The target is acetate kinase from Helicobacter pylori.

Target sequence: MEILVLNLGSSSIKFKLFDMKENKPLASGLAEKIGEEIGQLKIKSHLHHNDQELKEKLVIKDHASGLLMIRENLTKMGIIKDFNQIDAIGHRVVQGGINSMPQS

Starting minibinder sequence: DFLSEEDKEFAKYLKDSGLSNEDIVKALAKYFNVSVNEKGVLILSKGVSFKLILRLIEVISKVPSDDMSFTIAIPSDEKGKEIFSN

Predicted complex (target, then binder):
Amino acid sequence: MEILVLNLGSSSIKFKLFDMKENKPLASGLAEKIGEEIGQLKIKSHLHHNDQELKEKLVIKDHASGLLMIRENLTKMGIIKDFNQIDAIGHRVVQGGINSMPQS
Amino acid sequence: DFLSEEDKEFAKYLKDSGLSNEDIVKALAKYFNVSVNEKGVLILSKGVSFKLILRLIEVISKVPSDDMSFTIAIPSDEKGKEIFSN
Repeated sequence: MEILVLNLGSSSIKFKLFDMKENKPLASGLAEKIGEEIGQLKIKSHLHHNDQELKEKLVIKDHASGLLMIRENLTKMGIIKDFNQIDAIGHRVVQGGINSMPQS
Repeated sequence: DFLSEEDKEFAKYLKDSGLSNEDIVKALAKYFNVSVNEKGVLILSKGVSFKLILRLIEVISKVPSDDMSFTIAIPSDEKGKEIFSN
């Protein structure tokens, strides 16, 4: 049984993923500078005694996009298998170039 | 993006309300029909769609508070919900 805990700030999402059966952390991370030209996603895996880390600079349009990115990367990193079994269908990540947003 | 006009009106209501953090959390829980514990943690059931989670965090993001953070617990199964419901 896993529990995802989200802490939301005005331009950030901090998360922690726990295995409650084993009483241990699985992952933690931060999506920051949400809504800015360039944001950042950091994810740390705790699955092994030598932690792995993902750091990526990308456009994070909004908090929803940030959460979708977190779920997708936790899945790609093999950290979660059944994040509520919500399929990848609704989490197409917005990766448009900053220069392709003339309306702002 | 994921918000209906009703969701946007609710977010504006919260923004303009002057409610305490505790009352904002209670209003969110009532509007989205999700649980909240005594520590103000929003607890989502297994039946909550991911789209509702996205709506919830987008509404929260529109509440103007620099010193407010919101905690949301999303258990992967029903036993996790019991842990946060006490």

Every structure and outcome below is computed, and none has been confirmed by experiment.

Problem: What follows from changing the starting binder's glutamate 58 to phenylalanine and isoleucine 72 to valine?

Solution: The pair is predicted to diminish binding, so the start remains the running best. In helix 3, position 58 loses its hydrogen bonds to the backbone of target His63 and Ala64. In strand 3, Val72 keeps the backbone bond to target Leu6. The lost bonds may explain the decline, but neither mutation is tested alone.

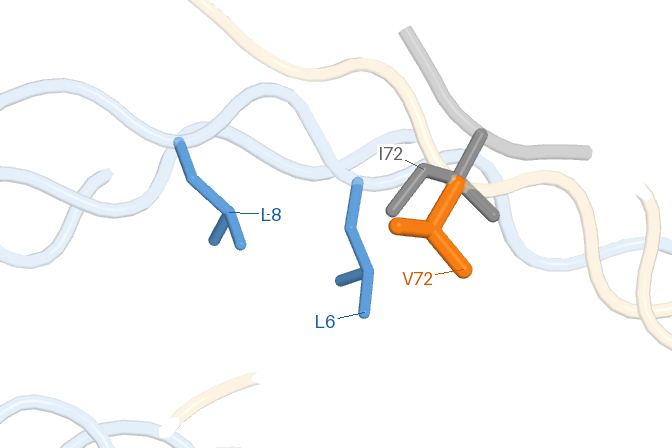
Isoleucine 72 to valine near target Leu6 and Leu8, with the old side chain gray, the new one orange and target residues blue. These views use one predicted model apiece and draw its polar contacts as dashes; some don't hold up in repeat predictions, and the text doesn't count them.

Problem: How does the binder fare with phenylalanine 2 to tyrosine and phenylalanine 50 to methionine?

Solution: It is more likely to bind, by the model, and both mutations carry forward. Loop residue 2 still rests against target Ala64. In a shifted pose, Met50 in helix 3 retains target Leu68 and Arg71 but leaves Leu67 and Phe83. Flexible methionine may fit better than a rigid ring, though either mutation could be responsible.

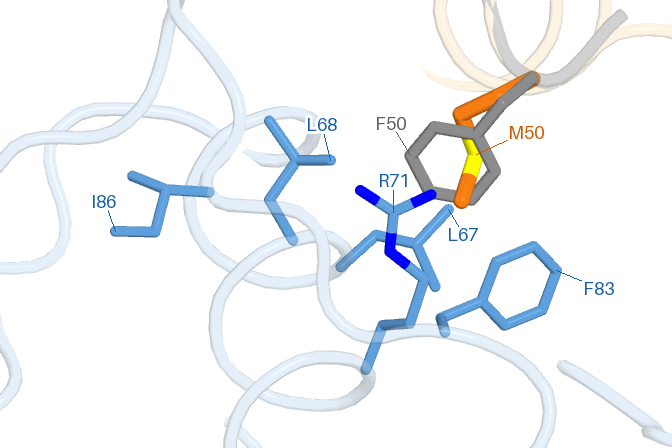
Phenylalanine 50 to methionine, with target Leu67, Leu68, Arg71 and Phe83.

Problem: What about isoleucine 53 to alanine with isoleucine 72 to asparagine?

Solution: Predicted binding diminishes sharply, and the variant is dropped. Position 53 in helix 3 only grazes the target either way. Position 72 loses its backbone bond to target Leu6 and its packing against Leu8, and the binder docks differently. Polar asparagine probably suits these leucines poorly, although the alanine may contribute.

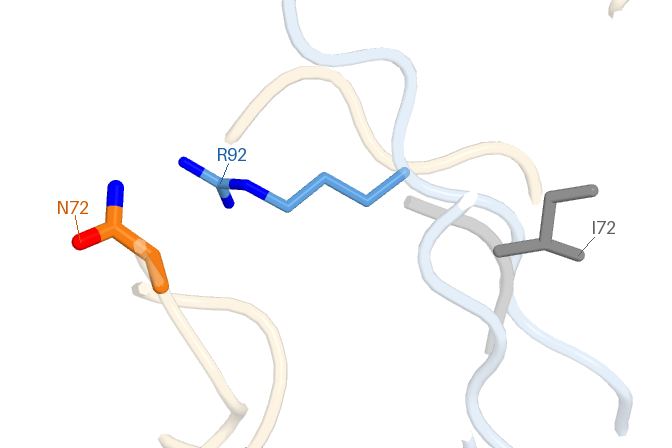
Isoleucine 72 to asparagine, with target Arg92 and the old binder overlaid on the new pose.

Problem: Does alanine 73 to methionine, in strand 3, alter binding?

Solution: Predicted binding is about level, so alanine stays. Alanine brushes target Leu4, whereas methionine packs against Ile3 in a shifted pose. The added contact brings no evident benefit.

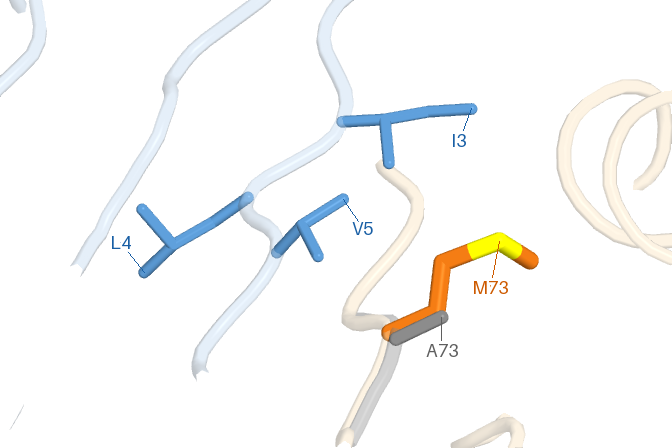
Alanine 73 to methionine, with target Ile3, Leu4 and Val5.

Problem: What does leucine 54 to phenylalanine do in helix 3?

Solution: It is predicted to diminish binding, and leucine is retained. Both side chains meet target Ala64, Leu67 and Leu68, but the pose moves: binder Glu58 stops packing against target Ala64, while binder Pro75 reaches target Ile3. The ring may be too bulky for this patch.

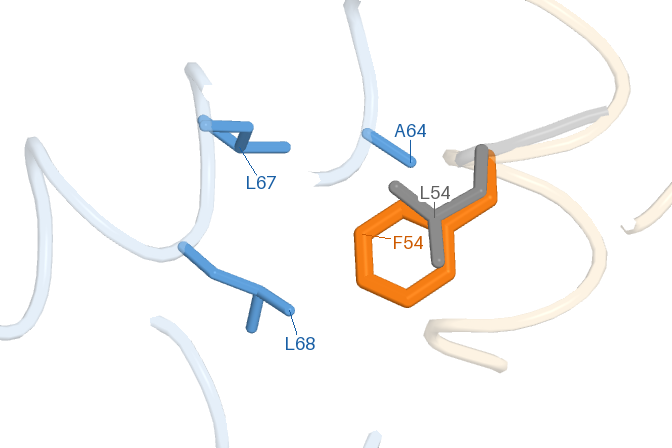
Leucine 54 to phenylalanine, with target Ala64, Leu67 and Leu68 and the old binder overlaid on the new pose.

Problem: How do isoleucine 74 to leucine and glycine 80 to valine fare together?

Solution: The variant is less likely to bind, by the model, and is set aside. Position 74 in strand 3 moves its backbone bond and packing from target Leu4 to Glu2, and binder Ser76 loses a hydrogen bond to that glutamate's backbone. This suggests a slipped strand pairing. Loop position 80 makes no lasting contact either way, but may still share responsibility.

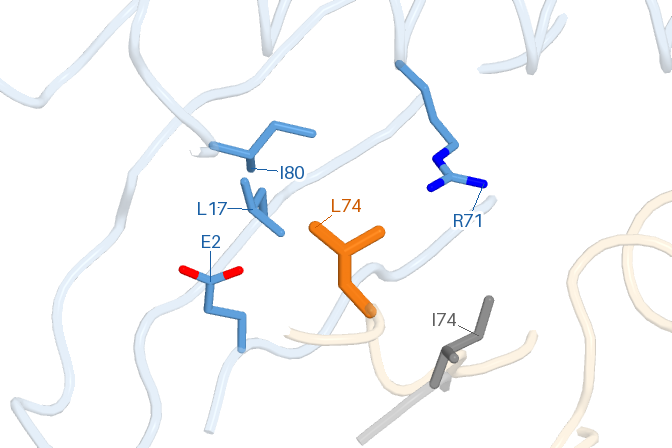
Isoleucine 74 to leucine, with target Glu2, Leu17, Arg71 and Ile80 and the old binder overlaid on the new pose.

Problem: What is the effect of serine 61 to glutamate, in helix 3?

Solution: It is predicted to boost binding and joins the running best. Serine simply lies against target His63, while glutamate also hydrogen bonds to its side chain and backbone. These bonds appear to outweigh the like charge of nearby target Asp62 and the contacts lost by binder Leu54, Ile57 and Glu58.

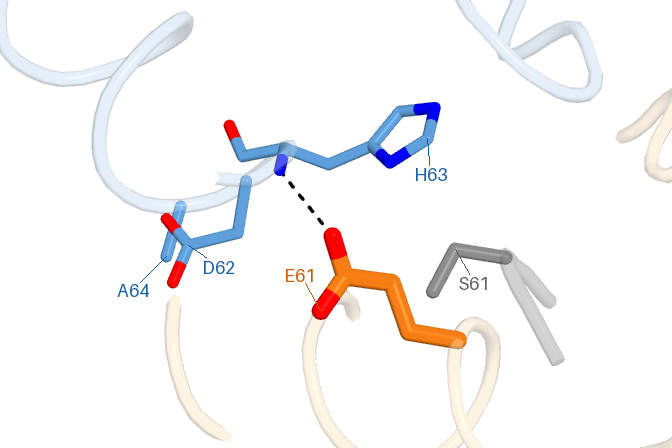
Serine 61 to glutamate, with target Asp62, His63 and Ala64.

Problem: What comes of proline 64 to arginine, in the loop after helix 3?

Solution: This variant is more likely to bind, by the model, and becomes the running best. Proline has no stable contact, whereas arginine hydrogen bonds to the backbone of target Leu8 and Gly9 and lies against Gly9 and Ser10. Its long reach and hydrogen bond donors plausibly suit exposed backbone oxygens. As the pose adjusts, binder Glu61 moves away from target Asp62 and no longer bonds to His63.

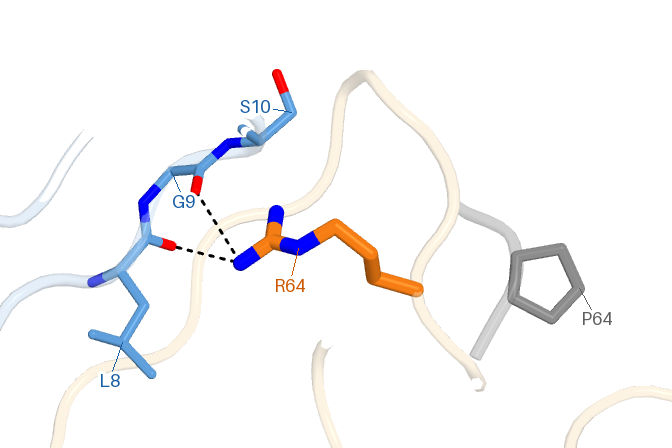
Proline 64 to arginine, with target Leu8, Gly9 and Ser10 and the old binder overlaid on the new pose.

Problem: How does the binder respond to asparagine 86 to aspartate?

Solution: Predicted binding is essentially unchanged, and asparagine remains. Neither residue holds on to the target from this end of the chain. The pose shifts and binder Glu58 nears the like charge of target Asp62, without apparent cost.

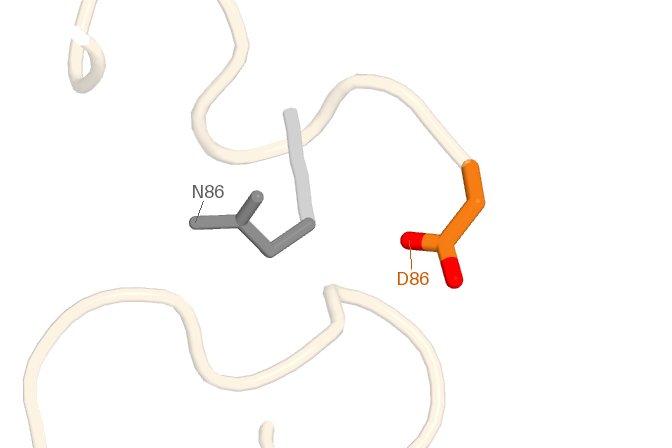
Asparagine 86 to aspartate, with the old binder overlaid on the new pose and no target residue close enough to draw.

Problem: What happens with leucine 54 to valine plus arginine 64 to serine?

Solution: The pair is predicted to diminish binding greatly and is discarded. Val54 loses target Leu68 and only skims Ala64, while Ser64 gives up all of the arginine's contacts. Binder Glu58 also approaches target Asp62. Both replacements seem too short to reach their partners, but their costs cannot be separated.

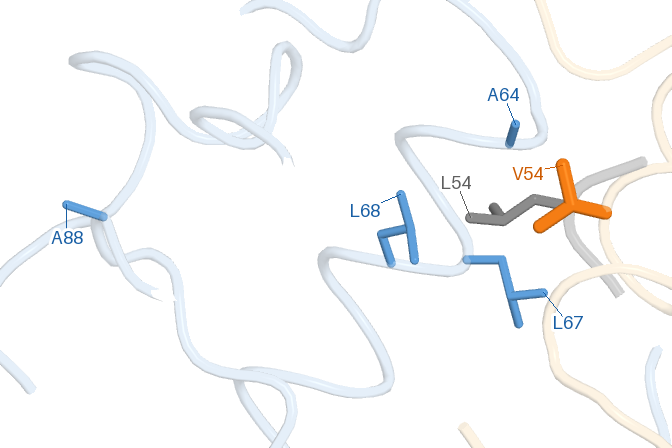
Leucine 54 to valine, with target Ala64, Leu67 and Leu68.

Problem: What does isoleucine 74 to proline do in strand 3?

Solution: The variant is far less likely to bind, by the model, so isoleucine stays. The backbone bond and packing with target Leu4 disappear, and proline meets target Ile3 and Val5 in a different pose. Proline lacks a backbone amide hydrogen, which probably disrupts the strand pairing.

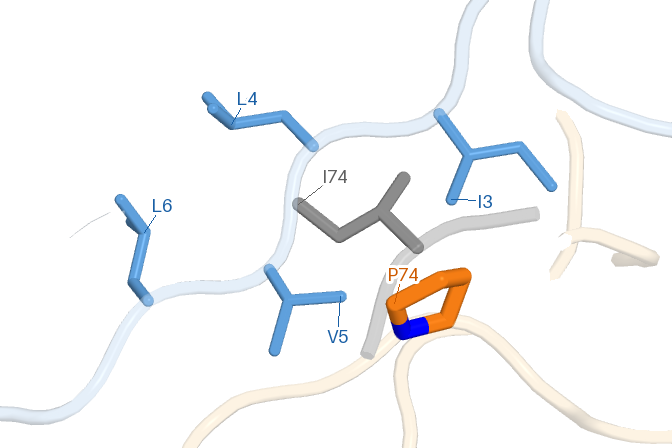
Isoleucine 74 to proline, with target Ile3, Leu4, Val5 and Leu6.

Problem: Does lysine 79 to arginine change the prediction?

Solution: Expected binding holds steady, and the running best stands. This loop position keeps its positive charge and has no persistent target contact with either side chain.

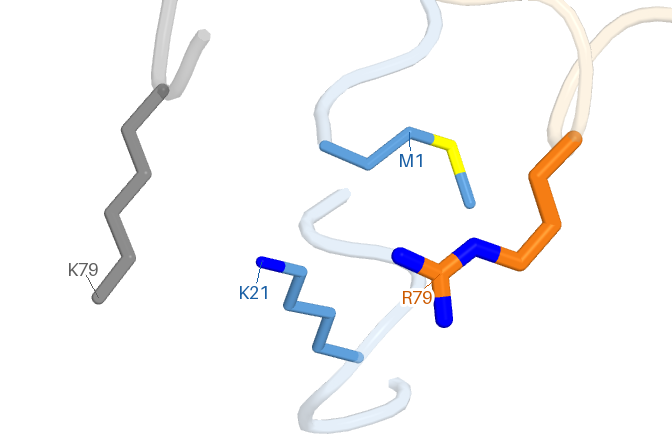
Lysine 79 to arginine, with target Met1 and Lys21 and the old binder overlaid on the new pose.

Problem: What follows from leucine 54 to lysine?

Solution: Predicted binding diminishes steeply, and the mutation is rejected. Lysine still touches target Leu68 but no longer packs against Ala64. Placing a charge on this nonpolar patch is probably costly, and leucine fares best of the residues tried here.

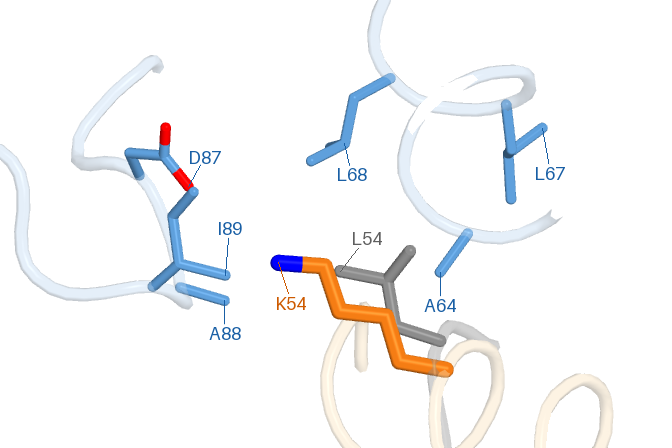
Leucine 54 to lysine, with target Ala64, Leu67, Leu68 and Asp87.

Problem: How does serine 49 to aspartate combine with glutamate 61 to tyrosine?

Solution: By the model, the variant is much less likely to bind, and neither mutation is kept. Loop position 49 goes from no regular contact to grazing target Gln85 and Ile86, and Tyr61 still meets target His63. In the shifted pose, binder Met50 gains target Asn84, binder Glu58 nears target Asp62, and binder Arg64 loses its bond to target Gly9. The latter two changes may matter, but neither mutation is isolated.

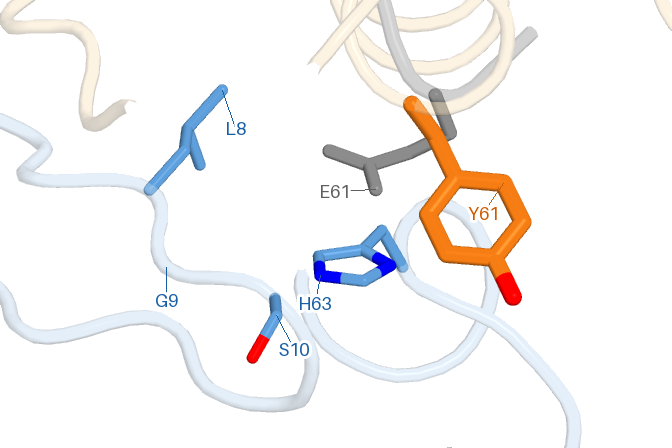
Glutamate 61 to tyrosine, with target Leu8, Gly9, Ser10 and His63.

Problem: What is the effect of isoleucine 57 to valine, in helix 3?

Solution: It is predicted to boost binding and is carried forward. Position 57 keeps target His63 and trades Leu67 for Leu8. Valine is likewise branched and nonpolar but one carbon smaller, which may let the helix settle more snugly.

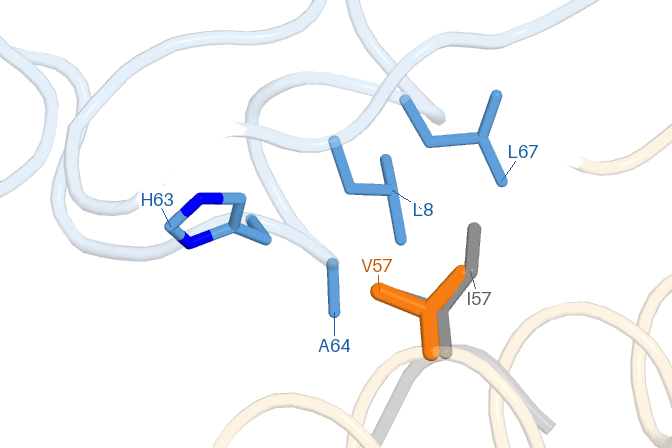
Isoleucine 57 to valine, with target Leu8, His63, Ala64 and Leu67.

Problem: What comes of glutamate 61 to isoleucine?

Solution: Modelled binding diminishes greatly, so glutamate remains. Isoleucine still contacts target His63, and binder Leu54 and Glu58 even gain contacts, but binder Arg64 loses its bonds to the backbone of target Leu8 and Gly9. Since the tyrosine variant also loses the Gly9 bond, glutamate may help position the arginine.

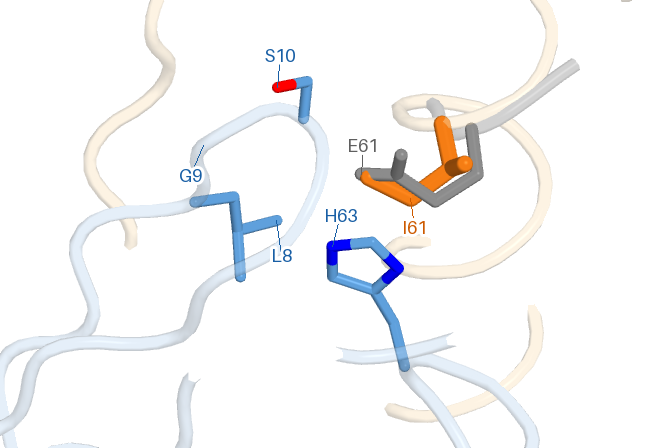
Glutamate 61 to isoleucine, with target Leu8, Gly9, Ser10 and His63.

Problem: How does asparagine 86 to threonine fare?

Solution: The variant is about as likely to bind, by the model, and is not adopted. Asparagine now brushes target Asn84 and Asp87, while threonine makes no lasting contact. Those light touches appear dispensable.

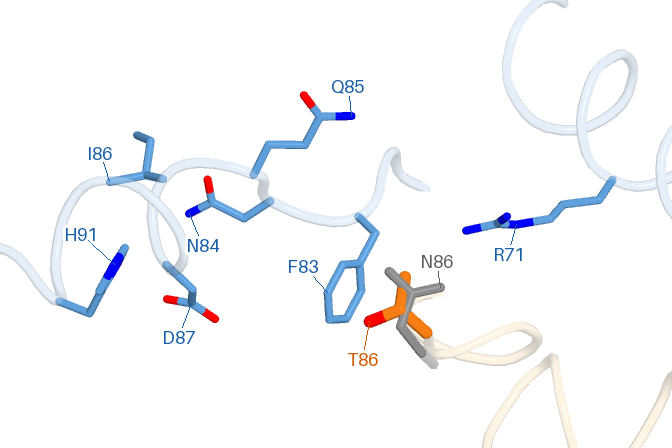
Asparagine 86 to threonine, with target Phe83, Asn84 and Asp87.

Problem: What happens with methionine 50 to serine?

Solution: The mutation is predicted to diminish binding, and methionine stays. Position 50 leaves target Leu67 and Arg71 for Ile86 and Ile89. The binder's tail finds new contacts as the pose moves, but binder Ile74 loses target Leu6 and binder Ile83 loses target Leu4 and Leu17. Serine is probably too small and polar to replace methionine against the target helix.

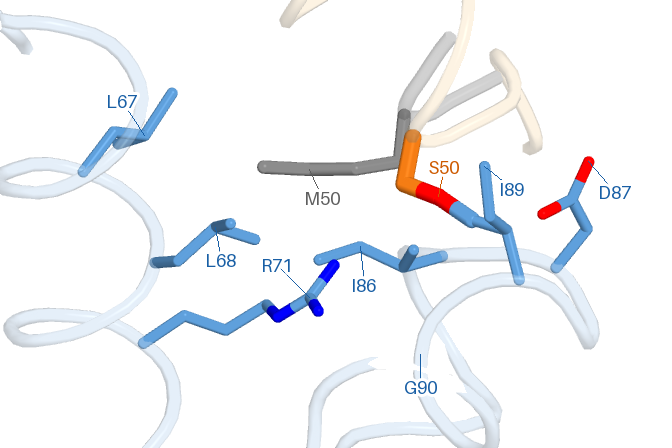
Methionine 50 to serine, with target Leu67, Arg71, Ile86 and Ile89.

Problem: What does aspartate 77 to lysine do?

Solution: Predicted binding stays much the same, and aspartate is retained. This loop position goes from no settled contact to skimming target Phe83, while binder Arg64 loses its bond to target Gly9. The contacts do not explain why that loss is tolerated here.

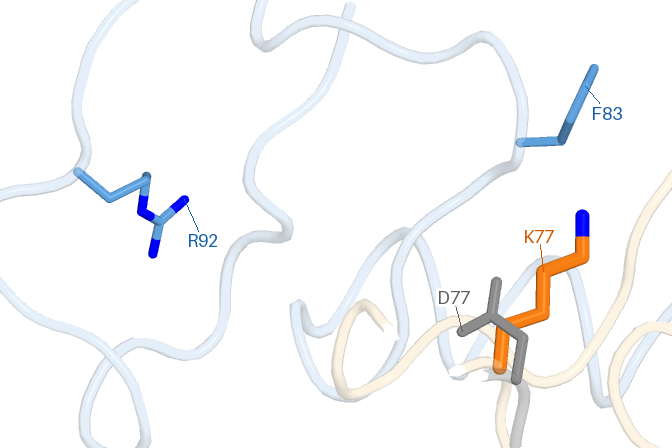
Aspartate 77 to lysine, with target Phe83 and Arg92.

The overall best design carries phenylalanine 2 to tyrosine, phenylalanine 50 to methionine, isoleucine 57 to valine, serine 61 to glutamate and proline 64 to arginine. By the model, it is far more likely to bind than the start, and its interface is predicted with confidence.

Final sequence: DYLSEEDKEFAKYLKDSGLSNEDIVKALAKYFNVSVNEKGVLILSKGVSMKLILRLVEVIEKVRSDDMSFTIAIPSDEKGKEIFSN

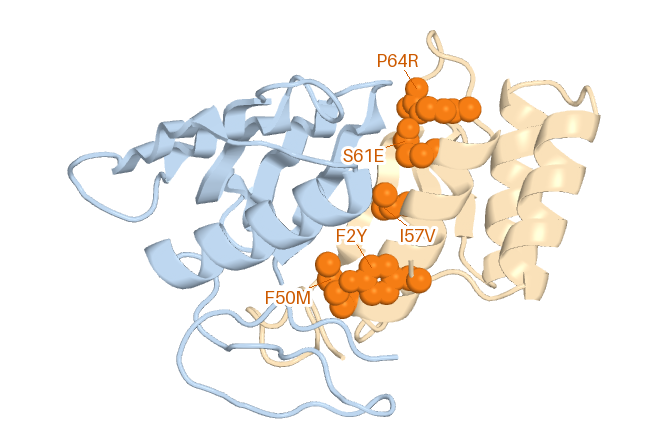
The whole final complex, with the target pale blue, the binder pale orange and side chains that differ from the start as orange spheres.

The predictions favor a binder that pairs with the target's first strand, with binder Phe70, Ile72, Ile74 and Ser76 making backbone bonds to target Leu8, Leu6, Leu4 and Glu2, respectively. Isoleucine is the best supported choice at 72 and 74, though most alternatives come paired with other mutations.

They also favor well-sized nonpolar side chains along helix 3: Met50 against target Leu67 and Arg71, Leu54 against target Ala64 and Leu68, and Val57 against target Leu8 and His63. Beside these, the preferred binder residues are glutamate at 61, next to target His63, and arginine at 64, bonding to the backbone of target Leu8 and Gly9. The changes tried at binder positions 73, 77, 79 and 86 make little difference. The predictions argue against proline at 74, a ring or a positive charge at 54, serine at 50, a nonpolar side chain at 61 and, less certainly, a polar one at 72.